# Side-chain swaps in a minibinder against D,D-heptose 1,7-bisphosphate phosphatase

The target is D,D-heptose 1,7-bisphosphate phosphatase from Bacteroidota.

Target sequence: MKNKAIFLDRDGVINNDVGHYYIYKKDDFKLNENVILNLKKFQKNGFLLIIISNQGGISKGIYEKKDVEKVHNFLKKIFEKNGIFLKEIYYCPHHNDFENCICRKPDSLLLEKAISRFNIDVSKSYFVGDSERDIIAGKKVGMKTIKIEKNKFKISII

Starting binder sequence: NKKKIFKDLLKRLDKLESRYKKFTSEKDYKKYLDMLKDIFDELAEVSKDSKLSLDSVKDFFEDVLNDDDFNPEQTIKTGFRAIRAVLEILLKQ

A model of the two together, with the target as the first chain:
């Protein structure tokens, strides 16, 4: 039996990015309003929760994979305390200014990997993002997309 | 030269994909995945000097070959797309 999922961008969706172009320290990582409330509702309605993010600051040398992993572990702990379980967090460490790749959104490779790994029913799933690159990535796999206003996690149609 | 090798690999990929689509009543997904991995390994060796990072595709194949939980049909579809995307980029360079 296939699973349904809500895929989400991280920065500007899960966490607030006002005043911080790069968020790689726990002290800078703040959840947007209504994230916990909505993710609990999605999970209760049977959606797997999966984050797909571009972390190009790694390629730029501003921070390292280990910094991102520490922030992601912090996020997982916050969510677990609130009964929210992330199925997976995938991220692309590349930036086009420094190297080419095929995993940075709007490319769909990480999304496709999650679809395959977790046996996702694309027709019952959504990609939620604040950027056009999220919408393009979701559409490449035939997934419904929801573009939200940056840092305003408000979704009325799920 | 490298471009001839990439063109030959792309022809191999095309033939493999055509066979997969036409003759799939007895799909051996592991066999197709192994053949895709063989194409990727040759591609990666020839393109060592490229500025194109292959680590995400390498990670994909490592994960799918070590984990039986991946959906076989979707995995093969992704494998074809990923290798094609890499080859098309390399051929434009």
């Amino acid at each position: 039996m296939k699973n349904k999922a809500i895929f989400l961008d991280r920065d500007g969706v899960i966490n607030n990015d006002v005043g911080h172009y790069y968020i790689y320290k726990k002290d800078d990582f703040k959840l947007n309003e209504n994230v916990i409330l909505n993710l609990k509702k999605f999970q209760k309605n049977g959606f797997l929760l999966i984050i797909i993010s571009n972390q190009g600051g790694i390629s730029k040398g501003i921070y390292e994979k280990k910094d991102v992993e520490k922030v992601h572990n912090f996020l997982k702990k916050i969510f677990e305390k609130n009964g929210i379980f992330l199925k997976e967090i995938y991220y692309c460490p590349h930036h086009n200014d420094f190297e080419n790749c095929i995993c940075r959104k709007p490319d769909s490779l990480l999304l496709e990997k999650a679809i395959s790994r977790f046996n996702i029913d694309v027709s019952k799933s959504y990609f939620v993002g604040d950027s056009e690159r999220d919408i393009i990535a979701g559409k490449k796999v035939g997934m419904k997309t929801i573009k939200i206003e940056k840092n305003k996690f408000k979704i009325s149609i799920i | 030269n490298k471009k001839k090798i990439f063109k030959d690999l792309l022809k191999r990929l095309d033939k493999l994909e055509s066979r997969y689509k036409k003759f799939t009543s007895e799909k051996d997904y592991k066999k197709y995945l192994d053949m895709l991995k063989d194409i990727f390994d040759e591609l990666a060796e020839v393109s060592k000097d490229s500025k194109l990072s292959l680590d995400s595709v390498k990670d994909f194949f490592e994960d799918v070959l070590n984990d039986d939980d991946f959906n076989p049909e979707q995995t093969i579809k992704t494998g074809f797309r990923a290798i094609r995307a890499v080859l098309e980029i390399l051929l434009k360079q």

All structures and binding effects described here are computed predictions, not measurements.

## Lys51Arg/Ser56Gly

Judged against the starting design, Lys51Arg/Ser56Gly confers improved predicted binding. Binder loop residue 51 keeps its backbone hydrogen bond to target Asn100. In helix 3, Ser56 rests against target Cys103, whereas glycine only grazes Cys103 and Leu109. Binder Val64 gains packing on target Ser116 and Arg117. Removing a side chain may let the helix settle differently, but neither swap is tested alone. This variant becomes the parent, the design on which further swaps are made.

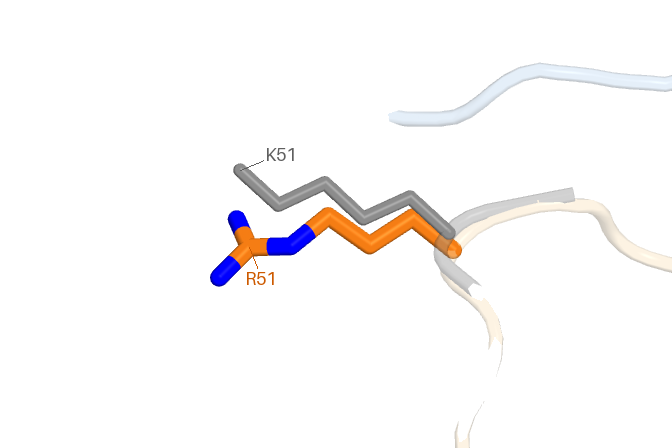
Lys51Arg, with no target residue near enough to draw; close-ups show old side chains in gray, new ones in orange and target residues in blue. These views use one predicted model apiece and draw its polar contacts as dashes; some don't hold up in repeat predictions, and the text doesn't count them.

## Asp55Glu/Asp63Gly/Thr75Glu/Arg81Phe

Predicted binding after Asp55Glu/Asp63Gly/Thr75Glu/Arg81Phe is far worse than that of the parent, and no reliable bound structure emerges. In the parent, Asp63 forms a salt bridge with target Lys113, while helix 4 residue Arg81 pairs with target Asp107 and Glu112. Glycine and phenylalanine can supply neither charge, a plausible cause. The swaps also alter Thr75, which hydrogen-bonds to target Ser116, and the peripheral Asp55.

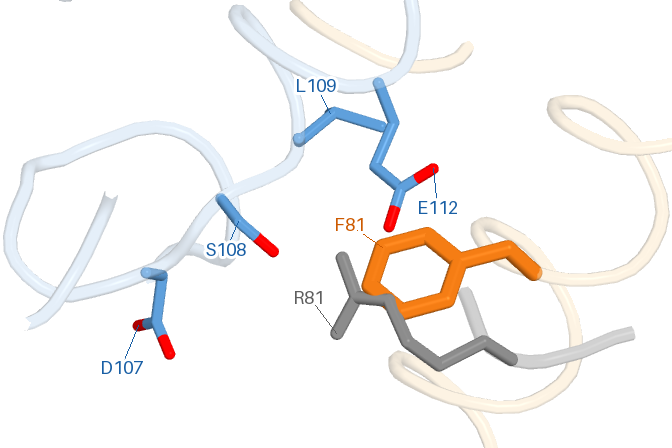
Arg81Phe beside target Asp107, Ser108, Leu109 and Glu112.

## Leu52Arg/Asp63Met/Asn71Leu/Arg81Leu

The computed verdict on Leu52Arg/Asp63Met/Asn71Leu/Arg81Leu is greatly worsened binding, again without a dependable binding mode. The same charged binder positions, 63 and 81, become hydrophobic. Leucine also cannot reproduce the hydrogen bond from the loop's Asn71 to target Asn119, and arginine puts a charge where Leu52 lies against target Asn100 and Cys101. The individual costs cannot be separated.

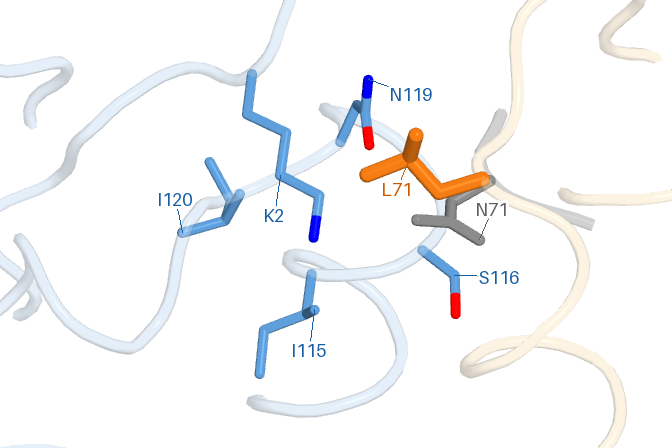
Asn71Leu, laid onto the parent's pose, near target Ile115, Ser116, Asn119 and Ile120.

## Arg81Met/Ile89Leu

The Arg81Met/Ile89Leu change sharply decreases the binder's predicted affinity. Methionine is long and flexible like arginine but uncharged, so the salt bridges to target Asp107 and Glu112 give way to glancing contact with Leu109 and Glu112. Binder residue 89 only brushes target Ile102 before and after. With the second swap so conservative, the lost charge is the likelier explanation.

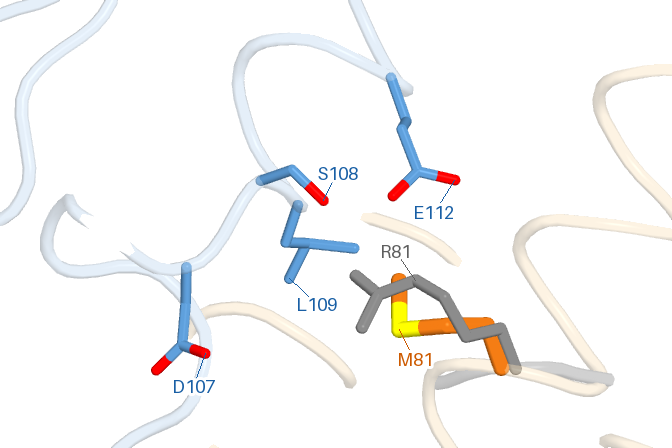
Arg81Met beside target Asp107, Leu109 and Glu112.

## Ser53Met/Arg81His

Ser53Met/Arg81His amounts to a major downgrade in modelled binding. Binder His81 hydrogen-bonds to target Glu112, but this shorter, mostly neutral side chain makes no salt bridge. In the binder loop, Ser53 hydrogen-bonds to target His94 and to the Asn100 backbone, whereas methionine merely leans on Asn100. The neighbouring Arg51 loses its backbone bond too, so both regions may contribute.

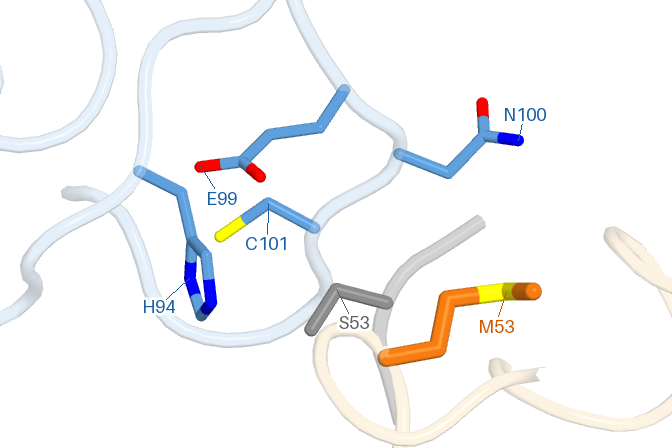
Ser53Met among target His94, Glu99, Asn100 and Cys101.

## Arg51Glu/Phe60Ile

Against the parent, Arg51Glu/Phe60Ile is predicted to leave a much poorer binder. Glu51 no longer holds the backbone of target Asn100. In helix 3, the Phe60 ring lies against target Lys113, whose long aliphatic stem suits a flat hydrophobic partner, but the branched isoleucine contacts Leu109 instead. A new salt bridge from binder Asp59 to Lys113 does not compensate.

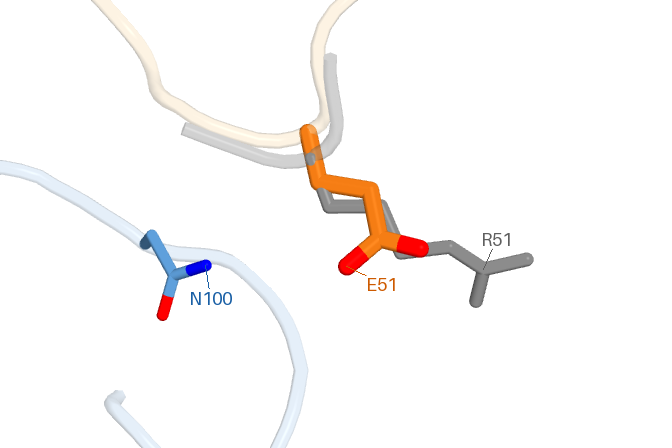
Arg51Glu beside target Asn100.

## Asp67Thr/Ala82Asn

Relative to the parent, Asp67Thr/Ala82Asn confers diminished predicted binding. Binder loop residue Asp67 forms a salt bridge with target Arg117, which threonine reduces to simple packing. In helix 4, Ala82 lightly touches target Ile102 and Leu109, while asparagine presses a polar group against Ile102, and the adjacent Arg81 stops packing on target Glu112. Either the missing charge or the added polar bulk could be responsible.

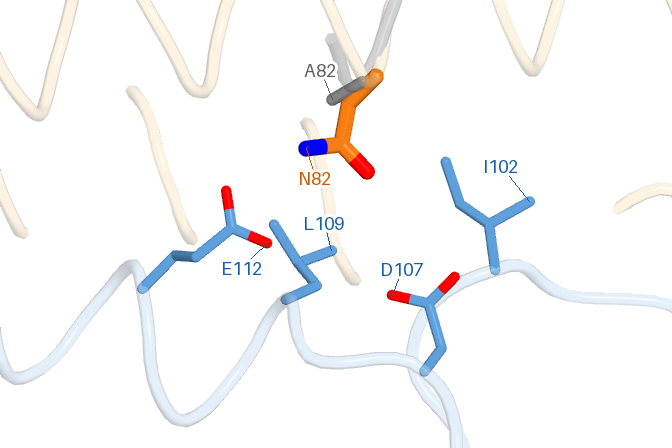
Ala82Asn near target Ile102, Asp107, Leu109 and Glu112.

## Arg81Asp/Ile89Lys

Modelled binding after Arg81Asp/Ile89Lys falls far below that of the parent. Binder Asp81 sits close to target Glu112, replacing attraction with a like-charge pairing. Lys89 packs on target Ile102 and forms its own salt bridge with Asp107, yet the variant is not rescued. A positive charge elsewhere on helix 4 appears insufficient to offset the reversal at 81.

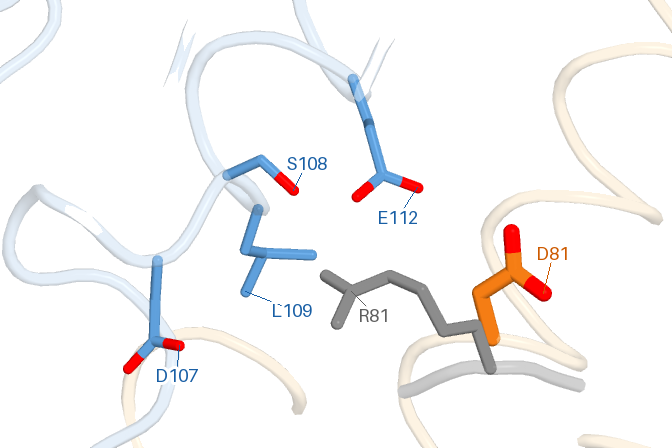
Arg81Asp beside target Asp107, Leu109 and Glu112.

## Leu52Glu/Asp59Ser/Phe60Arg/Phe70Met

For Leu52Glu/Asp59Ser/Phe60Arg/Phe70Met, the predicted verdict is severely worsened binding, with no trustworthy placement on the target. Arg60 would put a positive charge where the parent's ring meets target Lys113, and Glu52 would replace the nonpolar contact with target Asn100 and Cys101. Binder Asp59 and Phe70 make only marginal contacts in the parent, so the new charges are the more natural suspects.

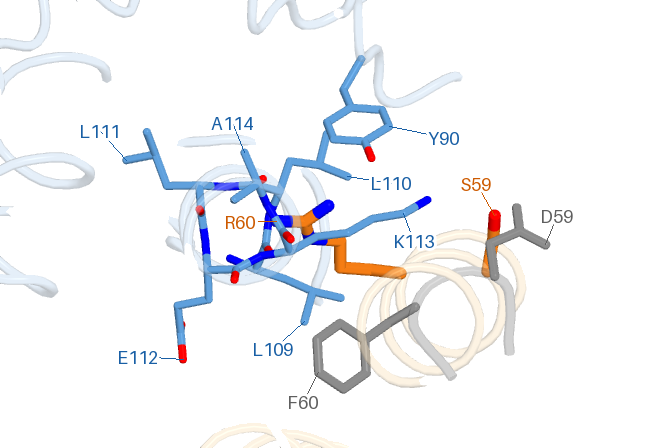
Phe60Arg and Asp59Ser, laid onto the parent's pose, near target Leu109, Glu112 and Lys113.

## Arg51Glu/Asp69Phe

The Arg51Glu/Asp69Phe change leaves the binder's computed affinity essentially unaltered. Glu51 again gives up the backbone bond to target Asn100. Loop residue 69, already at the fringe of target Arg117 and Asn119, makes no lasting contact as phenylalanine, while binder Asp63 gains a salt bridge to Arg117. Since Glu51 is tolerated here, Phe60Ile is the more probable source of the loss in Arg51Glu/Phe60Ile.

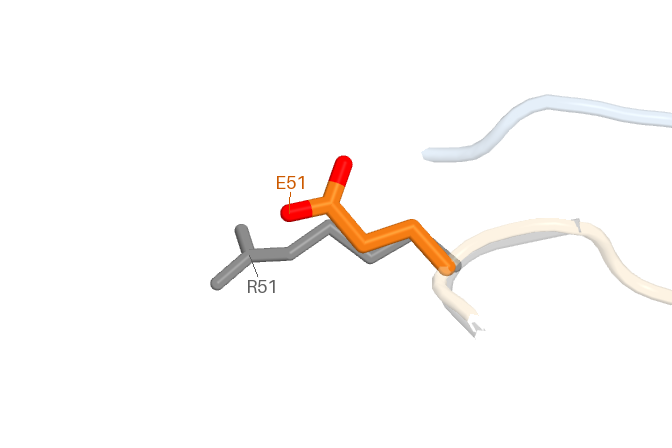
Arg51Glu, with no target residue near enough to draw.

## Gly56Val/Asp69Tyr

Gly56Val/Asp69Tyr is a downgrade in predicted binding. Binder Val56 packs on target Cys103 and Leu109, which glycine scarcely reaches, and Tyr69 only skims target residues 116 to 119. Binder Val64 loses its hold on target Ser116 and Arg117. An aromatic residue at 69 is tolerated in the preceding variant, so crowding by valine is a reasonable inference, despite its added contact.

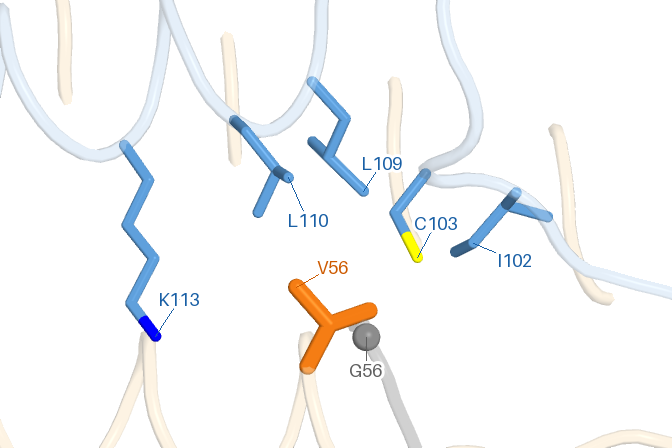
Gly56Val near target Ile102, Cys103, Leu109 and Lys113.

## Phe60Leu/Phe70Thr

Phe60Leu/Phe70Thr is expected to make the binder much weaker than the parent. Leu60 still packs on target Lys113, and Thr70 rests on Arg117, which the loop's Phe70 only grazes. However, binder Asp63 loses its salt bridge to Lys113, and Asp59 takes over that pairing. The ring at 60 may help set the position of helix 3, although the swap at 70 could share the cost.

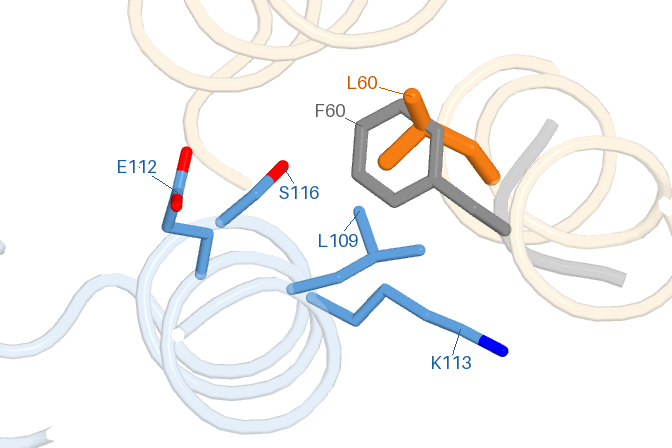
Phe60Leu near target Leu109, Glu112, Lys113 and Ser116.

## Phe60Met/Asp63Asn/Asp69Ser/Phe70Tyr

Compared with the parent, Phe60Met/Asp63Asn/Asp69Ser/Phe70Tyr confers reduced modelled binding. Binder Met60 has no stable target contact, and neutral Asn63 hardly reaches target Lys113, so that lysine loses both its ring partner and its salt bridge. Ser69 stays peripheral. Tyr70 packs more fully on target Ser116 and Arg117, apparently too little to make up the difference.

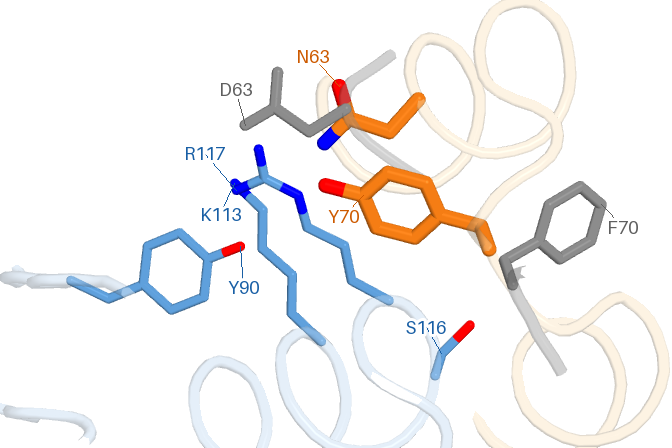
Phe70Tyr and Asp63Asn near target Tyr90, Lys113, Ser116 and Arg117.

## Arg51Glu/Phe70Leu

Predicted binding after Arg51Glu/Phe70Leu is on par with that of the parent. Binder Glu51 only brushes target Glu99 and Asn100, and Leu70 packs on target Arg117. Neither the charge at 51 nor the ring at 70 seems essential in this parent. Binder Val64 also loses its packing on target Ser116 and Arg117, with no net penalty.

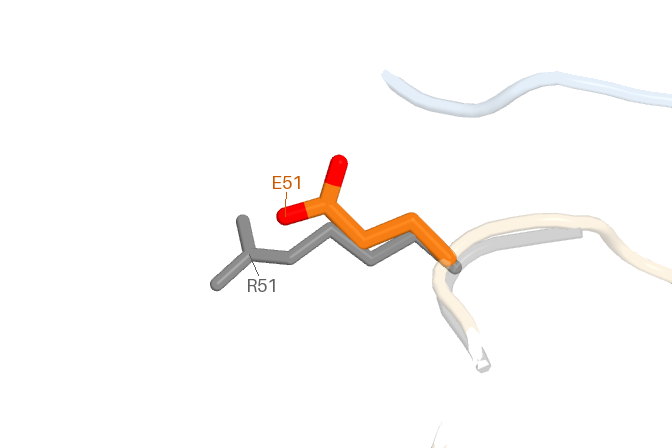
Arg51Glu, with no target residue close enough to be shown.

## Phe40His/Asp49Gly/Val64Ala/Val86Glu

The computed verdict on Phe40His/Asp49Gly/Val64Ala/Val86Glu is improved binding. Binder residues 40, in helix 2, and 49, in a loop, stay off the target. Ala64 gives up the valine's packing on target Ser116 and Arg117, and Glu86 largely withdraws from target Ile102. Elsewhere, binder Arg51, Ser53 and Phe70 gain packing on target Phe98, Glu99 and Lys113, respectively. The swapped residues' own contacts do not explain the gain, which may reflect a small repositioning. All four swaps carry forward into the new parent.

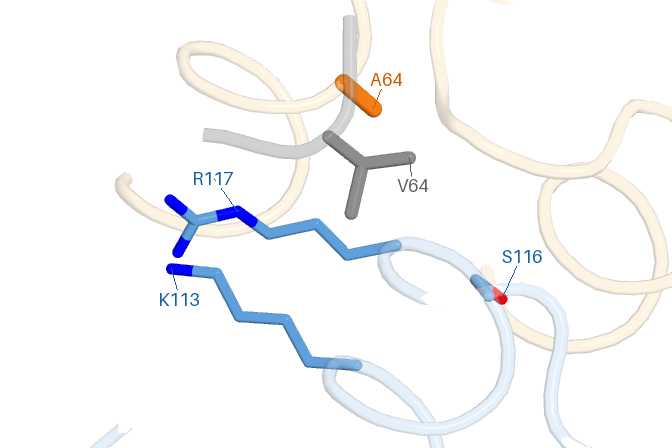
Val64Ala near target Lys113, Ser116 and Arg117.

## Lys15Ala/Ser53Pro/Asp69Glu/Gln74Ala

The Lys15Ala/Ser53Pro/Asp69Glu/Gln74Ala change decreases predicted affinity relative to the new parent. Binder Pro53 still packs on target His94 and Glu99 but, lacking an amide hydrogen, loses the backbone bond to Asn100. In helix 4, Ala74 retains target Ser116 but not the glutamine's reach to Ile115. The salt bridge from binder Asp67 to target Arg117 also disappears. Residue 15 makes no contact and 69 very little, so the swaps at 53 and 74 are the likelier causes.

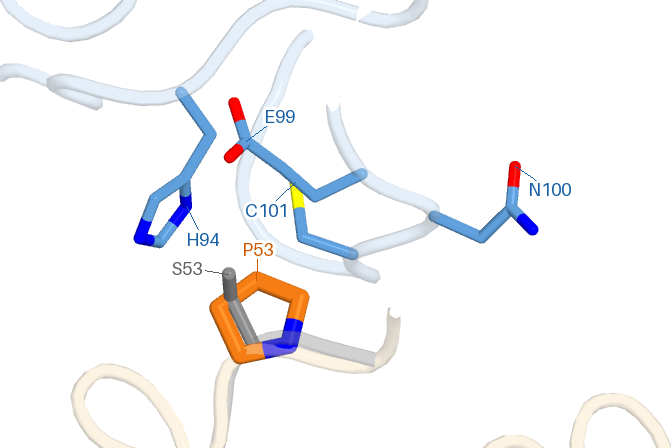
Ser53Pro among target His94, Glu99, Asn100 and Cys101.

## Leu52Val/Phe60Met/Phe70Ala/Ile89Lys

Leu52Val/Phe60Met/Phe70Ala/Ile89Lys represents a downgrade in computed binding. Binder Val52 and Met60 keep their contacts with target Asn100 and Lys113, respectively. Ala70 reaches only target Arg117, whereas this parent's Phe70 also covers Lys113 and Ser116. Lys89 moves from target Asn100 to Cys101 and Ile102, and binder Val57 loses its packing on Ile102. Removing both rings around Lys113 plausibly contributes, though no swap is isolated.

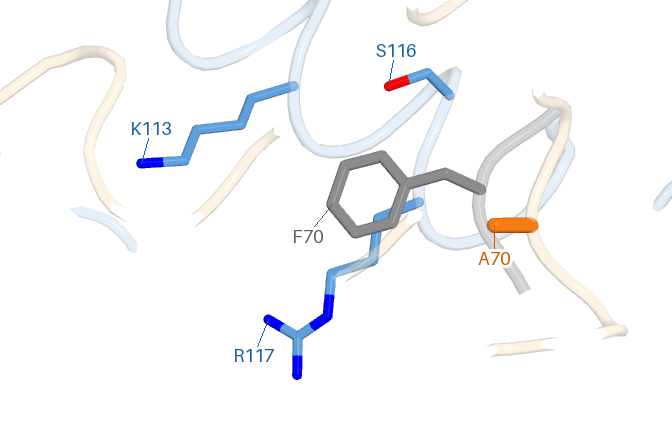
Phe70Ala near target Lys113, Ser116 and Arg117.

## Ile5Lys/Asp41Glu/Gly49Asp/Asp69Glu

Against the parent, Ile5Lys/Asp41Glu/Gly49Asp/Asp69Glu is predicted to leave binding about the same. Binder residues 5, 41 and 49 make no persistent target contact, and residue 69 keeps its charge at the edge of target Ser116 and Arg117. Restoring Asp49 without evident cost suggests that the glycine is not the main source of the earlier gain. The parent is retained.

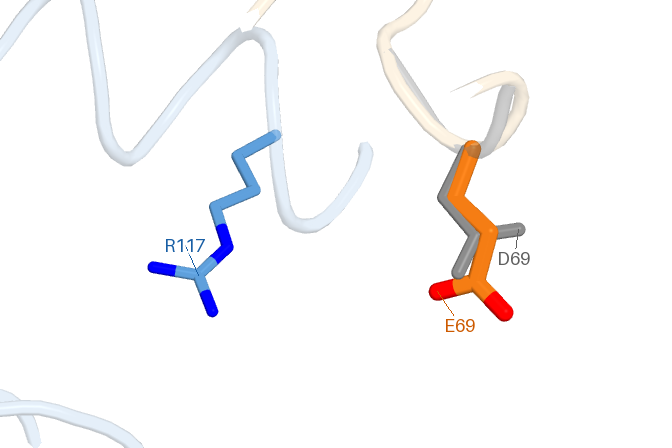
Asp69Glu beside target Arg117.

## Final design and target preferences

The best design carries Phe40His/Asp49Gly/Lys51Arg/Ser56Gly/Val64Ala/Val86Glu. It is predicted to bind better than the starting design, with a confidently modelled interface.

Final binder sequence: NKKKIFKDLLKRLDKLESRYKKFTSEKDYKKYLDMLKDIHDELAEVSKGSRLSLDGVKDFFEDALNDDDFNPEQTIKTGFRAIRAELEILLKQ

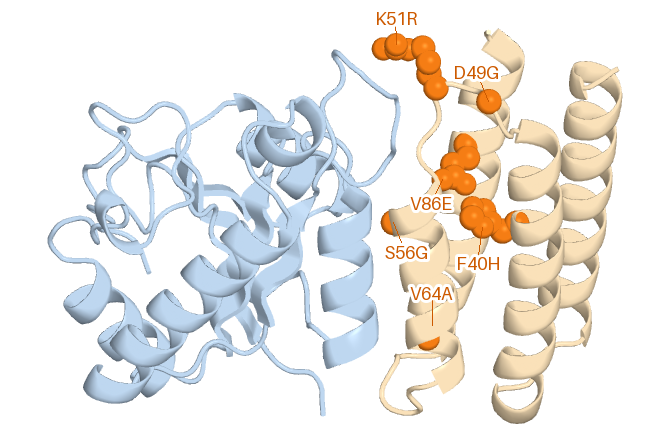
The final complex, with the target in pale blue, the binder in pale orange and side chains that differ from the start as orange spheres.

The predictions favor a binder that matches the target's charges. The clearest preference is arginine at binder position 81, facing target Asp107 and Glu112, with Thr78 also hydrogen-bonding to Glu112. Every variant that replaces Arg81 fares far worse, although each carries other swaps. Aspartates at binder positions 63 and 67 suit target Lys113 and Arg117.

Phenylalanine is favored at binder position 60, against target Lys113, since variants with aliphatic or basic replacements all lose ground. Binder Phe70, Asn71 and Gln74 cover the target surface from Lys113 to Asn119, though leucine is tolerated at 70 in the earlier parent. Along the target loop, the predictions favor a small residue at binder position 53 that can hydrogen-bond to the Asn100 backbone, with nonpolar Leu52 beside it and Val57 and Ala85 against target Ile102.

Changes to avoid are neutralizing or reversing the paired charges, removing the ring at binder position 60, placing methionine or proline at 53 and, more tentatively, adding bulk at 56 or 82. Binder positions 51 and 69 appear permissive, and additional packing alone does not reliably improve predicted binding.